A site lined with arginines, with an exposed β-strand and a patch of hydrophobic side chains among them, poses a mixed chemical problem: a binder has to accommodate positive charge, backbone hydrogen bonding and nonpolar surface all at once. This site belongs to a Rad60/SUMO-like domain-containing protein from Anopheles atroparvus.

Target sequence: MVAIVCSDFPRKIVKVRNQDGFVVCFRTNPNRRFRRLMRVYCDRVGISRNSVHFRFAGKRIYRMDTMASTGMENGATIEVYKQYVFYQ

Starting minibinder: QDPSLSDLSESSPAFKELFAVAREYQPDLSAKEFKAGGGYYPLKDKNGNPVMIVYDPDAEEDQ

This is the structural model for those sequences.
């Protein structure tokens, strides 16, 4: 492996797994913010973005994070957890 | 439905990389079968858990 800066990687695979074991795989730019990935995930799964939060390696990640900023490598798994929400 | 995957050239880097991921779950999957599934292809892992492959053609960087 040659010396690598994170911005030099082409596209990477990130996997998103919910509590039931359902996995959705994405191909993304490692410098792209997760905002769109989270939006697409929720739309495809049919859930509200407010009903879940996302974690990597036990730490919550947010829509402005990237694979690069969080240290995710190719094939990394994001875990989806139910958000506690008060209904009116 | 994801018709974008169905229209993607099998020679494209996006197709090859997504197909490689799909083959990790289902090693006997053909490119024709994967493309015909259009992103809805009901892949399963070895424990029977469902897997979905998503191609998002809007590649512009998010702010």
């Amino acid at each position: 492996m040659v010396a690598i800066v994170c911005s030099d990687f082409p596209r990477k695979i990130v996997k998103v797994r919910n509590q039931d074991g359902f996995v959705v795989c994405f191909r993304t730019n490692p410098n792209r913010r997760f905002r769109r990935l989270m939006r697409v995930y929720c739309d495809r799964v049919g859930i509200s973005r407010n009903s879940v939060h996302f974690r990597f390696a036990g730490k919550r990640i947010y829509r402005m994070d990237t694979m690069a900023s969080t240290g995710m490598e190719n094939g990394a798994t994001i875990e989806v957890y139910k958000q506690y929400v008060f209904y009116q | 439905q994801d018709p974008s995957l169905s229209d993607l050239s099998e020679s494209s880097p996006a197709f090859k990389e997504l197909f490689a991921v799909a083959r990790e779950y289902q090693p006997d999957l053909s490119a024709k079968e994967f493309k015909a599934g259009g992103g809805y292809y009901p892949l399963k892992d070895k424990n029977g858990n469902p897997v979905m492959i998503v191609y998002d053609p809007d590649a512009e960087e998010d702010q």

The minibinder lays a strand alongside the target's, flanked by a helix and loops. All structures and outcomes here are computed, and none comes from an experiment. Each round mutates the parent, meaning the best binder so far.

## Round 1: Position 13

Pro13, in the binder's helix, only grazes target Arg27. What does Pro13Ser do?

Predicted binding is essentially unchanged, and the parent stays. Serine is just as marginal a contact, which suggests that this position contributes little.

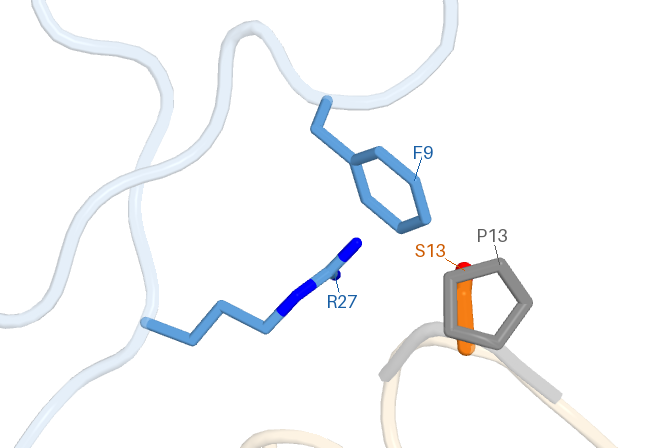
Pro13Ser near target Phe9 and Arg27, with the old side chain gray, the new one orange and target residues blue. These views use one predicted model apiece and draw its polar contacts as dashes; only those that persist from model to model count as bonds in the text.

## Round 2: Two shorter acids

Binder Glu17 lies against target Arg27 and forms a salt bridge with it, while binder Glu60 brushes target Arg32. How does Glu17Asp + Glu60Asp fare?

The pair is predicted to strengthen binding, and both mutations are carried forward. Asp17 keeps the contacts with Arg27, while Asp60 rests on target Arg11 and forms salt bridges with both arginines. The added charge pairing may explain the gain, but neither mutation is tested alone.

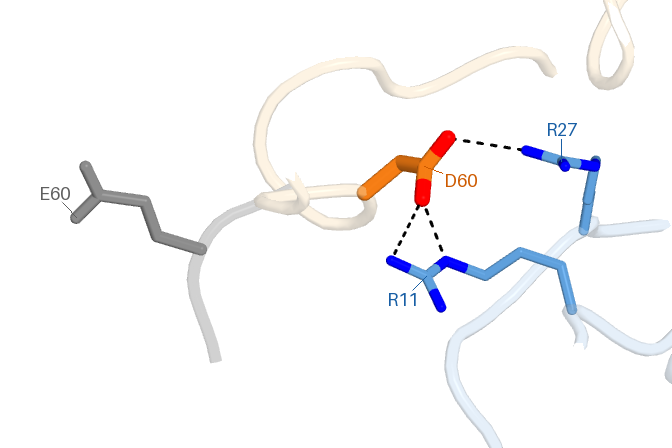
Glu60Asp with target Arg11 and Arg27, the old binder laid onto the new pose.

## Round 3: Two alanines

Binder Ala14 sits against target Arg27, and binder Ala59 just reaches target Arg32. What follows from Ala14Gln + Ala59Arg?

Computed binding goes down sharply, so the pair is dropped. No reliable bound structure emerges. Glutamine may crowd Arg27, or the new arginine may be repelled by the positive surface, and the two effects cannot be separated.

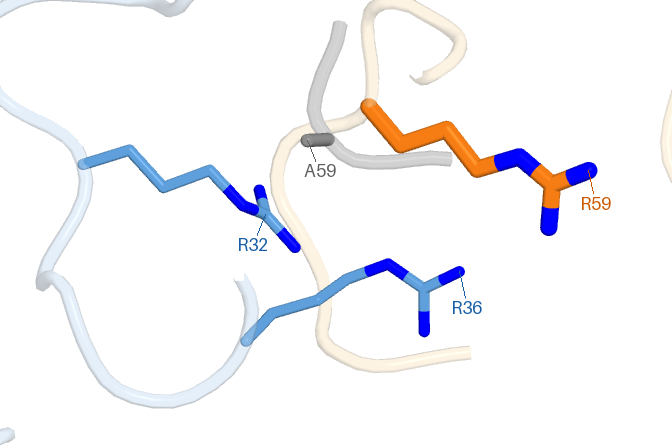
Ala59Arg with target Arg32 and Arg36, the variant laid onto the parent's pose.

## Round 4: A ring at 51

Val51, in the binder's strand, lightly touches target Phe22, Val23 and Cys25. Does Val51Tyr change anything?

Predicted binding stays about the same, and valine is kept. Tyrosine settles against Val23, but binder Tyr25 and Pro50 lose their hydrogen bonds to the target, and Asp60 loses its salt bridge to target Arg11. Gain and losses may cancel.

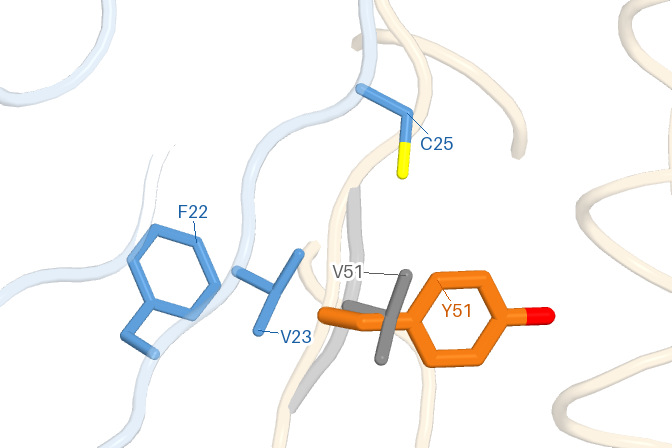
Val51Tyr beside target Phe22, Val23 and Cys25.

## Round 5: Isoleucine in the helix

Binder Asp17 both touches target Arg27 and pairs with its charge. What happens with Asp17Ile?

Predicted binding is much weaker, and aspartate stays. Isoleucine leaves Arg27 for target Cys6, Asp8 and Ile13, while binder Val51 and Ala59 pick up contacts. These apparently cannot replace the salt bridge, which both glutamate and aspartate supply here.

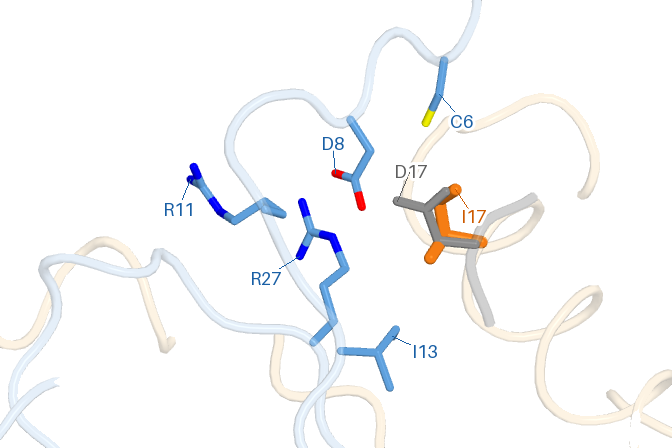
Asp17Ile among target Cys6, Asp8, Arg11, Ile13 and Arg27.

## Round 6: Arginine at 25

Binder Tyr25 forms a hydrogen bond with target Lys15. How does Tyr25Arg compare?

It is predicted to weaken binding greatly and is discarded. The variant cannot be placed on the target with confidence. A plausible cause is that a hydrogen-bond partner for the lysine gives way to a charge that repels it.

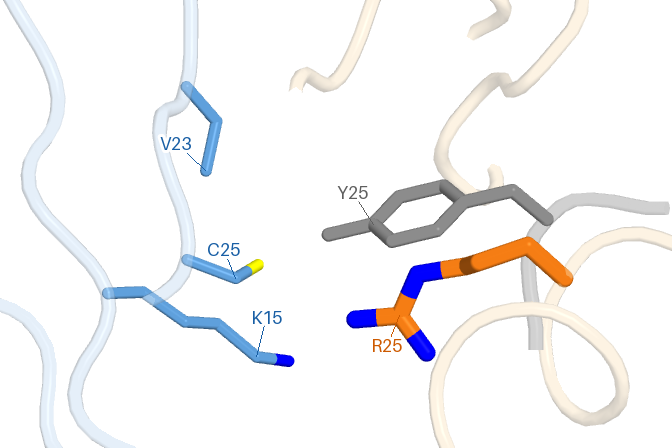
Tyr25Arg near target Lys15, Val23 and Cys25.

## Round 7: The start of the strand

Binder Pro50 rests on target Phe22 and makes a backbone hydrogen bond with target Val23, while its neighbor Val51 makes only glancing contacts. What does Pro50Met + Val51Ser bring?

Computed binding falls steeply, and the parent stands. Met50 preserves proline's contacts and Ser51 meets Val23, but binder Tyr25 loses its bond to target Lys15, and binder Asp56 no longer lies against target Arg36. Looser backbone geometry might be responsible, though neither mutation can be singled out.

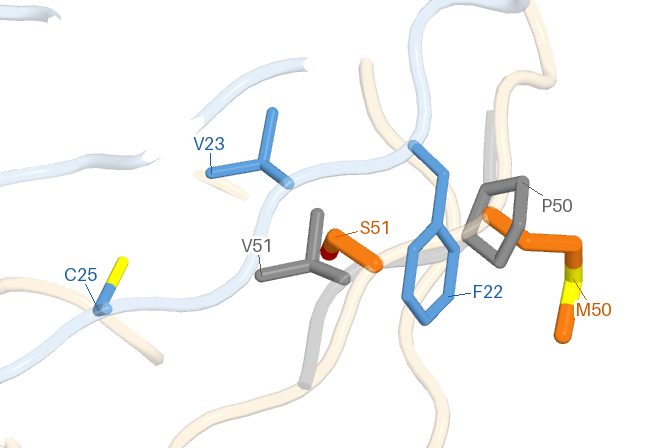
Pro50Met + Val51Ser alongside target Phe22, Val23 and Cys25.

## Round 8: Positions 13 and 52

Binder Pro13 hardly reaches target Arg27. Binder Met52 touches target Phe22, Val24 and Arg44, and its backbone pairs with target Val23 and Cys25. What is the effect of Pro13Asp + Met52Trp?

Predicted binding is about level, so neither is adopted. Asp13 remains peripheral. Trp52 gives up Val24 but retains the backbone bonds and still spans Phe22 and Arg44, which may be enough to stand in for methionine.

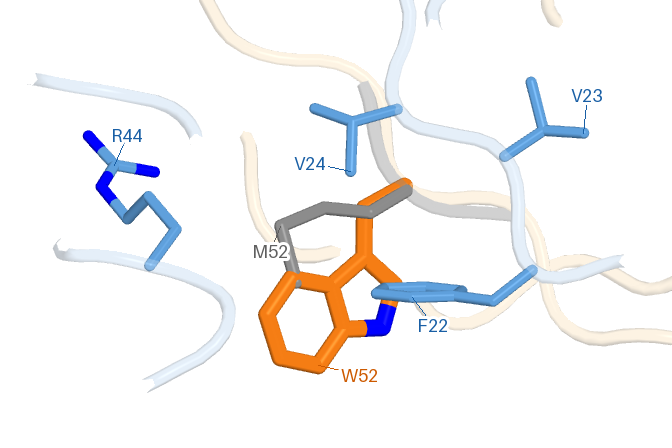
Met52Trp with target Phe22, Val23, Val24 and Arg44.

## Round 9: An amide in the tail

Binder Glu61 forms a salt bridge with target Arg32. Does removing its charge with Glu61Gln matter?

Computed binding hardly moves, and glutamate remains. Gln61 makes a hydrogen bond to Arg32 involving the backbone, and binder Ala59 gains one to target Arg11. The tail seems able to trade one polar contact for another.

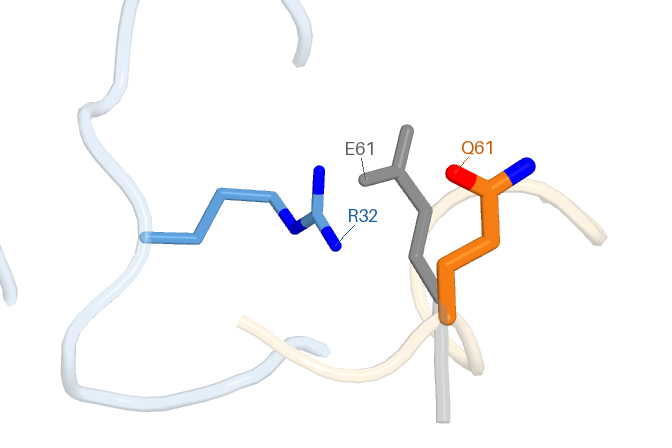
Glu61Gln beside target Arg32.

## Round 10: Neighbors on the strand

Binder Val51 skims the target's strand, while Met52 reaches target Phe22, Val24 and Arg44. Where does Val51Tyr + Met52Val lead?

Predicted binding is greatly reduced, and the pair is set aside. Tyr51 touches target Val23. Val52 keeps the backbone bonds and Phe22 but loses Val24 and Arg44. Since Val51Tyr alone is neutral, the shorter side chain at 52 is the likely cause, at least in this combination.

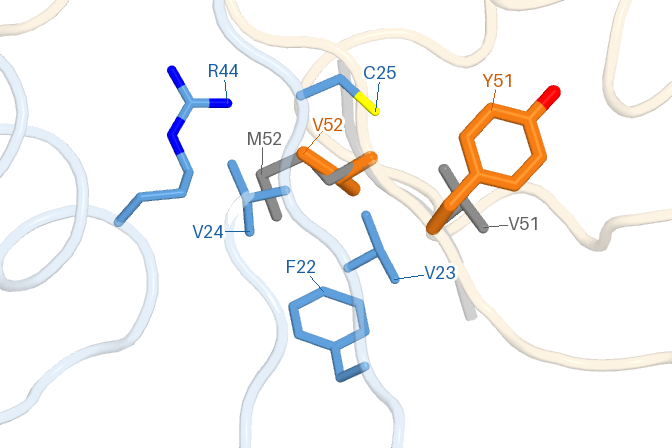
Val51Tyr + Met52Val with target Phe22, Val23, Val24, Cys25 and Arg44.

## Round 11: A ring at 54

Binder Val54 contacts target Val24, Phe26 and Arg44 and pairs with the backbone of target Cys25. How does Val54Tyr do?

Predicted binding is roughly unchanged, leaving the parent in place. Tyrosine exchanges Val24 for target Val40 and holds the other contacts. Binder Val51 gains some packing, while Met52 and Asp56 lose some, so the ring appears to redistribute contact without net benefit.

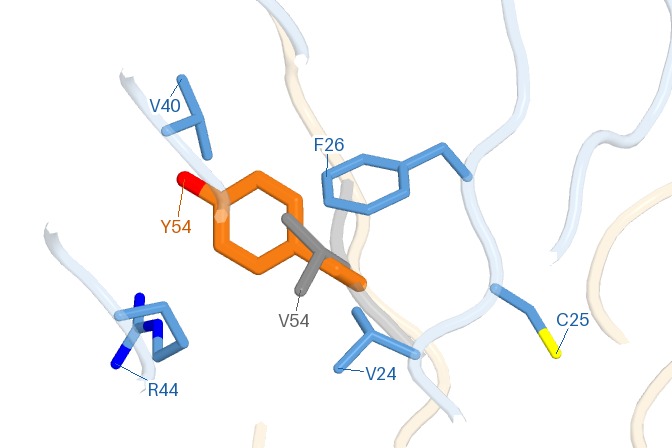
Val54Tyr among target Val24, Cys25, Phe26, Val40 and Arg44.

## Round 12: A ring at 56

Asp56, in the loop after the binder's strand, lies against target Arg36 in a salt bridge. What comes of Asp56Tyr?

Computed binding goes up, and this variant becomes the parent. Tyrosine nestles among target Phe26, Thr28, Arg32, Arg36, Leu37 and Val40 and hydrogen-bonds to the backbone of Leu37. Binder Tyr40 and Pro57 gain hydrogen bonds to target Arg44 and Arg32, respectively. Filling this pocket seems to outweigh losing the salt bridges from binder Asp56 and Asp58 to Arg36, perhaps because water competes strongly for exposed charges.

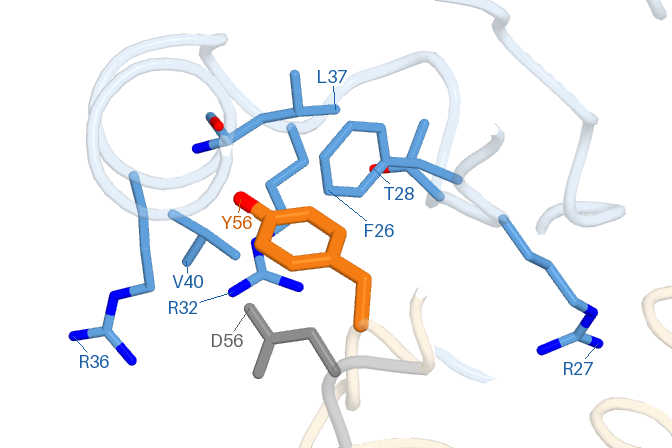
Asp56Tyr with target Phe26, Arg27, Thr28, Arg32, Arg36, Leu37 and Val40.

## Round 13: Proline in the tail

In this parent, Ala59 has no lasting contact with the target. What does Ala59Pro do?

Predicted binding is improved, and proline is carried forward. It only brushes target Arg32, while binder Met52 regains target Val24. The proline's own contacts explain little, but its ring restricts the backbone and may hold the loop in a suitable shape.

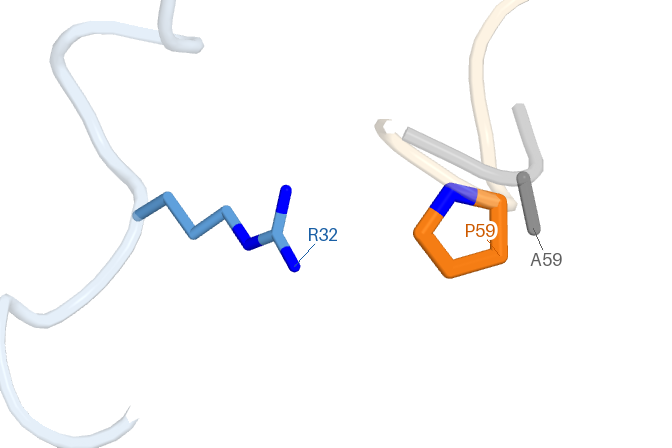
Ala59Pro near target Arg32.

## Round 14: An acid at 14

Binder Ala14 sits against the positively charged target Arg27. How does the interface respond to Ala14Glu?

Predicted binding is far weaker, so alanine stays. Glutamate touches Arg27 without forming a salt bridge. Binder Tyr56 and Pro59 gain contacts with target Arg32, but binder Glu61 loses the bridge it makes to Arg27 in this parent, and Met52 loses target Val24. A larger side chain here may disturb the surrounding fit, consistent with round 3.

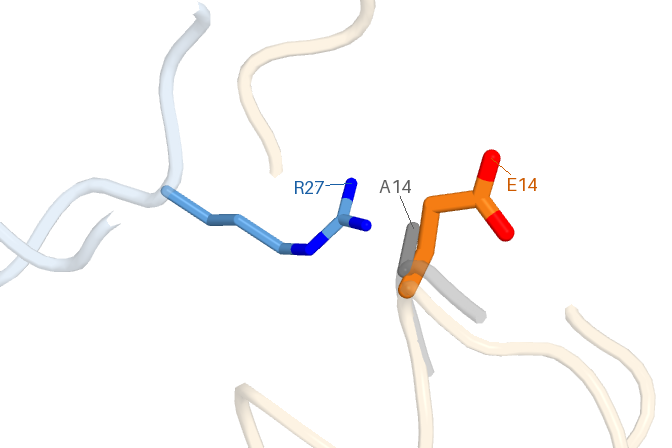
Ala14Glu against target Arg27.

## Round 15: One more carbon

Binder Val51 now rests on target Val23. What difference does Val51Ile make?

Computed binding goes down, and valine is retained. Isoleucine touches the same residue, while binder Tyr40 loses its hydrogen bond to target Arg44. The local contacts do not explain the result, nor does size alone, since tyrosine is tolerated here in an earlier parent.

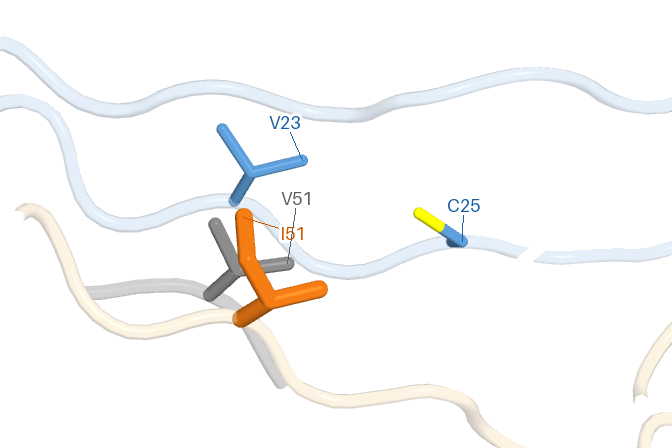
Val51Ile beside target Val23 and Cys25.

## Round 16: Threonine at 50

Binder Pro50 leans on target Phe22 and bonds to the backbone of target Val23. What results from Pro50Thr?

There is no appreciable change in predicted binding, and the parent is kept. Threonine reproduces both contacts, suggesting that they do not depend on the proline ring.

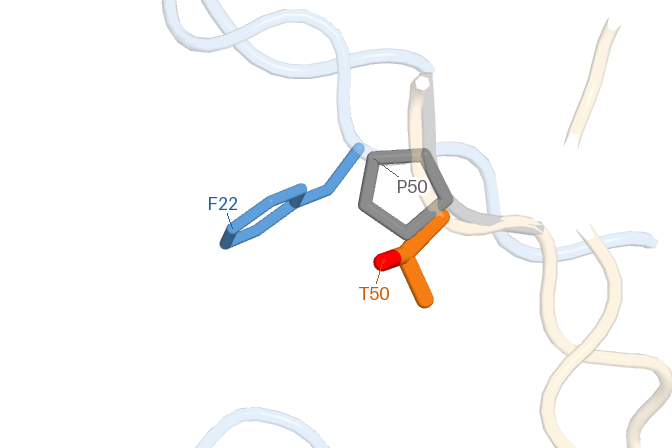
Pro50Thr next to target Phe22.

## Round 17: Positions 18 and 40

Binder Leu18 lies against target Arg27, and binder Tyr40 both touches and hydrogen-bonds to target Arg44. How does Leu18Glu + Tyr40Gln turn out?

The pair is predicted to weaken binding substantially and is not kept. Glu18 forms a salt bridge with Arg27, but Gln40 has no stable contact. Binder Ala14, Val21 and Tyr25 each lose a contact, and binder Asp2 comes near the like-charged target Asp43. The helix may sit less well, though either mutation could be responsible.

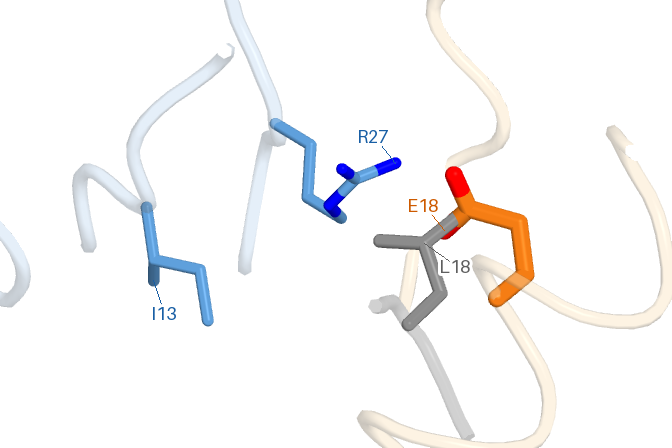
Leu18Glu with target Ile13 and Arg27.

## Round 18: Two aspartates

Binder Val54 covers target Val24, Phe26 and Arg44, and Tyr56 occupies the pocket beside target Arg36. With arginines so close, what does Val54Asp + Tyr56Asp do?

Computed binding drops a long way, and the parent stands. No dependable pose is found. The pair undoes round 12 and puts a charge against a largely nonpolar patch, where stripping away its water is probably costly.

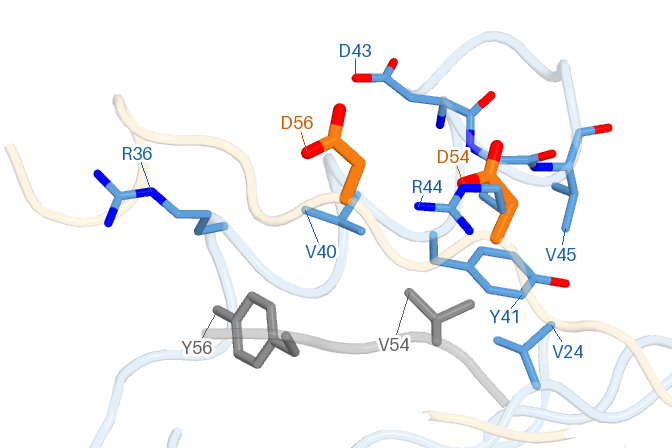
Val54Asp + Tyr56Asp laid onto the parent's pose, with target Val24, Arg36, Val40, Tyr41, Asp43, Arg44 and Val45.

## Round 19: Positions 18 and 25

Binder Leu18 contacts target Arg27, and binder Tyr25 bonds to target Lys15. What about Leu18Trp + Tyr25Gln?

Predicted binding is much reduced, and both mutations are rejected. The bound arrangement is too uncertain to read contacts from. Tryptophan may be too bulky, or glutamine a poor substitute for tyrosine, but the pair does not tell these apart.

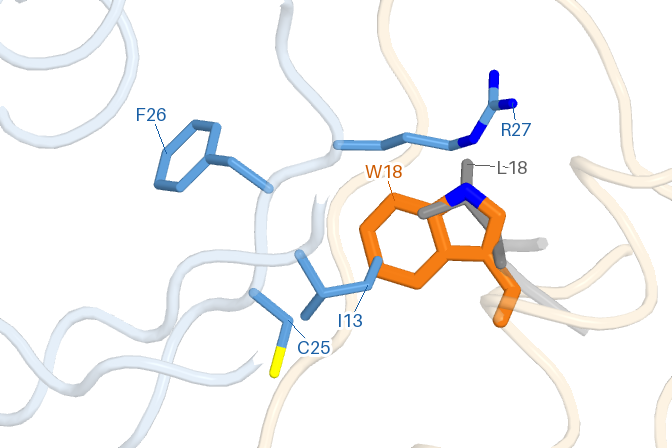
Leu18Trp near target Ile13, Cys25, Phe26 and Arg27.

## What the target wants

The best design is the parent from round 13, carrying Glu17Asp + Asp56Tyr + Ala59Pro + Glu60Asp. Its predicted binding is far stronger than that of the starting design, and its interface is modelled with confidence.

Final sequence: QDPSLSDLSESSPAFKDLFAVAREYQPDLSAKEFKAGGGYYPLKDKNGNPVMIVYYPDPDEDQ

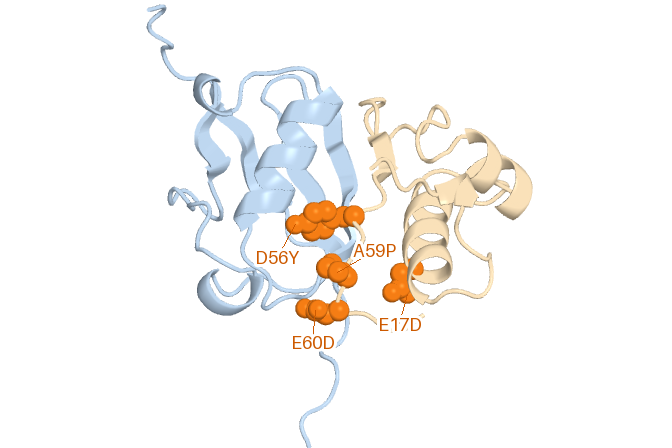
The final complex, with the target pale blue, the binder pale orange and side chains that differ from the start as orange spheres.

The predictions favor a binder whose backbone at positions 50, 52 and 54 pairs with target Val23 and Cys25. Position 52 suits a long hydrophobic side chain that reaches target Phe22 and Arg44, and 54 accepts valine or tyrosine. Proline or threonine serves at 50, and valine is preferred to isoleucine at 51. Beyond the strand, they favor tyrosine at 56, filling the pocket by target Phe26 and Leu37, and proline at 59.

Around target Arg27, the favored binder helix has a small residue at 14, an acid at 17 and leucine at 18. Binder Tyr25 and Tyr40 supply hydrogen bonds to target Lys15 and Arg44, although positions 18 and 40 are only tested in paired mutations. An acidic tail meets target Arg11 and Arg27, with pairings that shift between designs.

The predictions argue against a hydrophobic replacement for the acid at 17, arginine at 25 and a short side chain at 52. They also discourage adding acids simply because the target is positive: every variant that puts one in place of a packing residue at 14, 18, 54 or 56 has much weaker computed binding.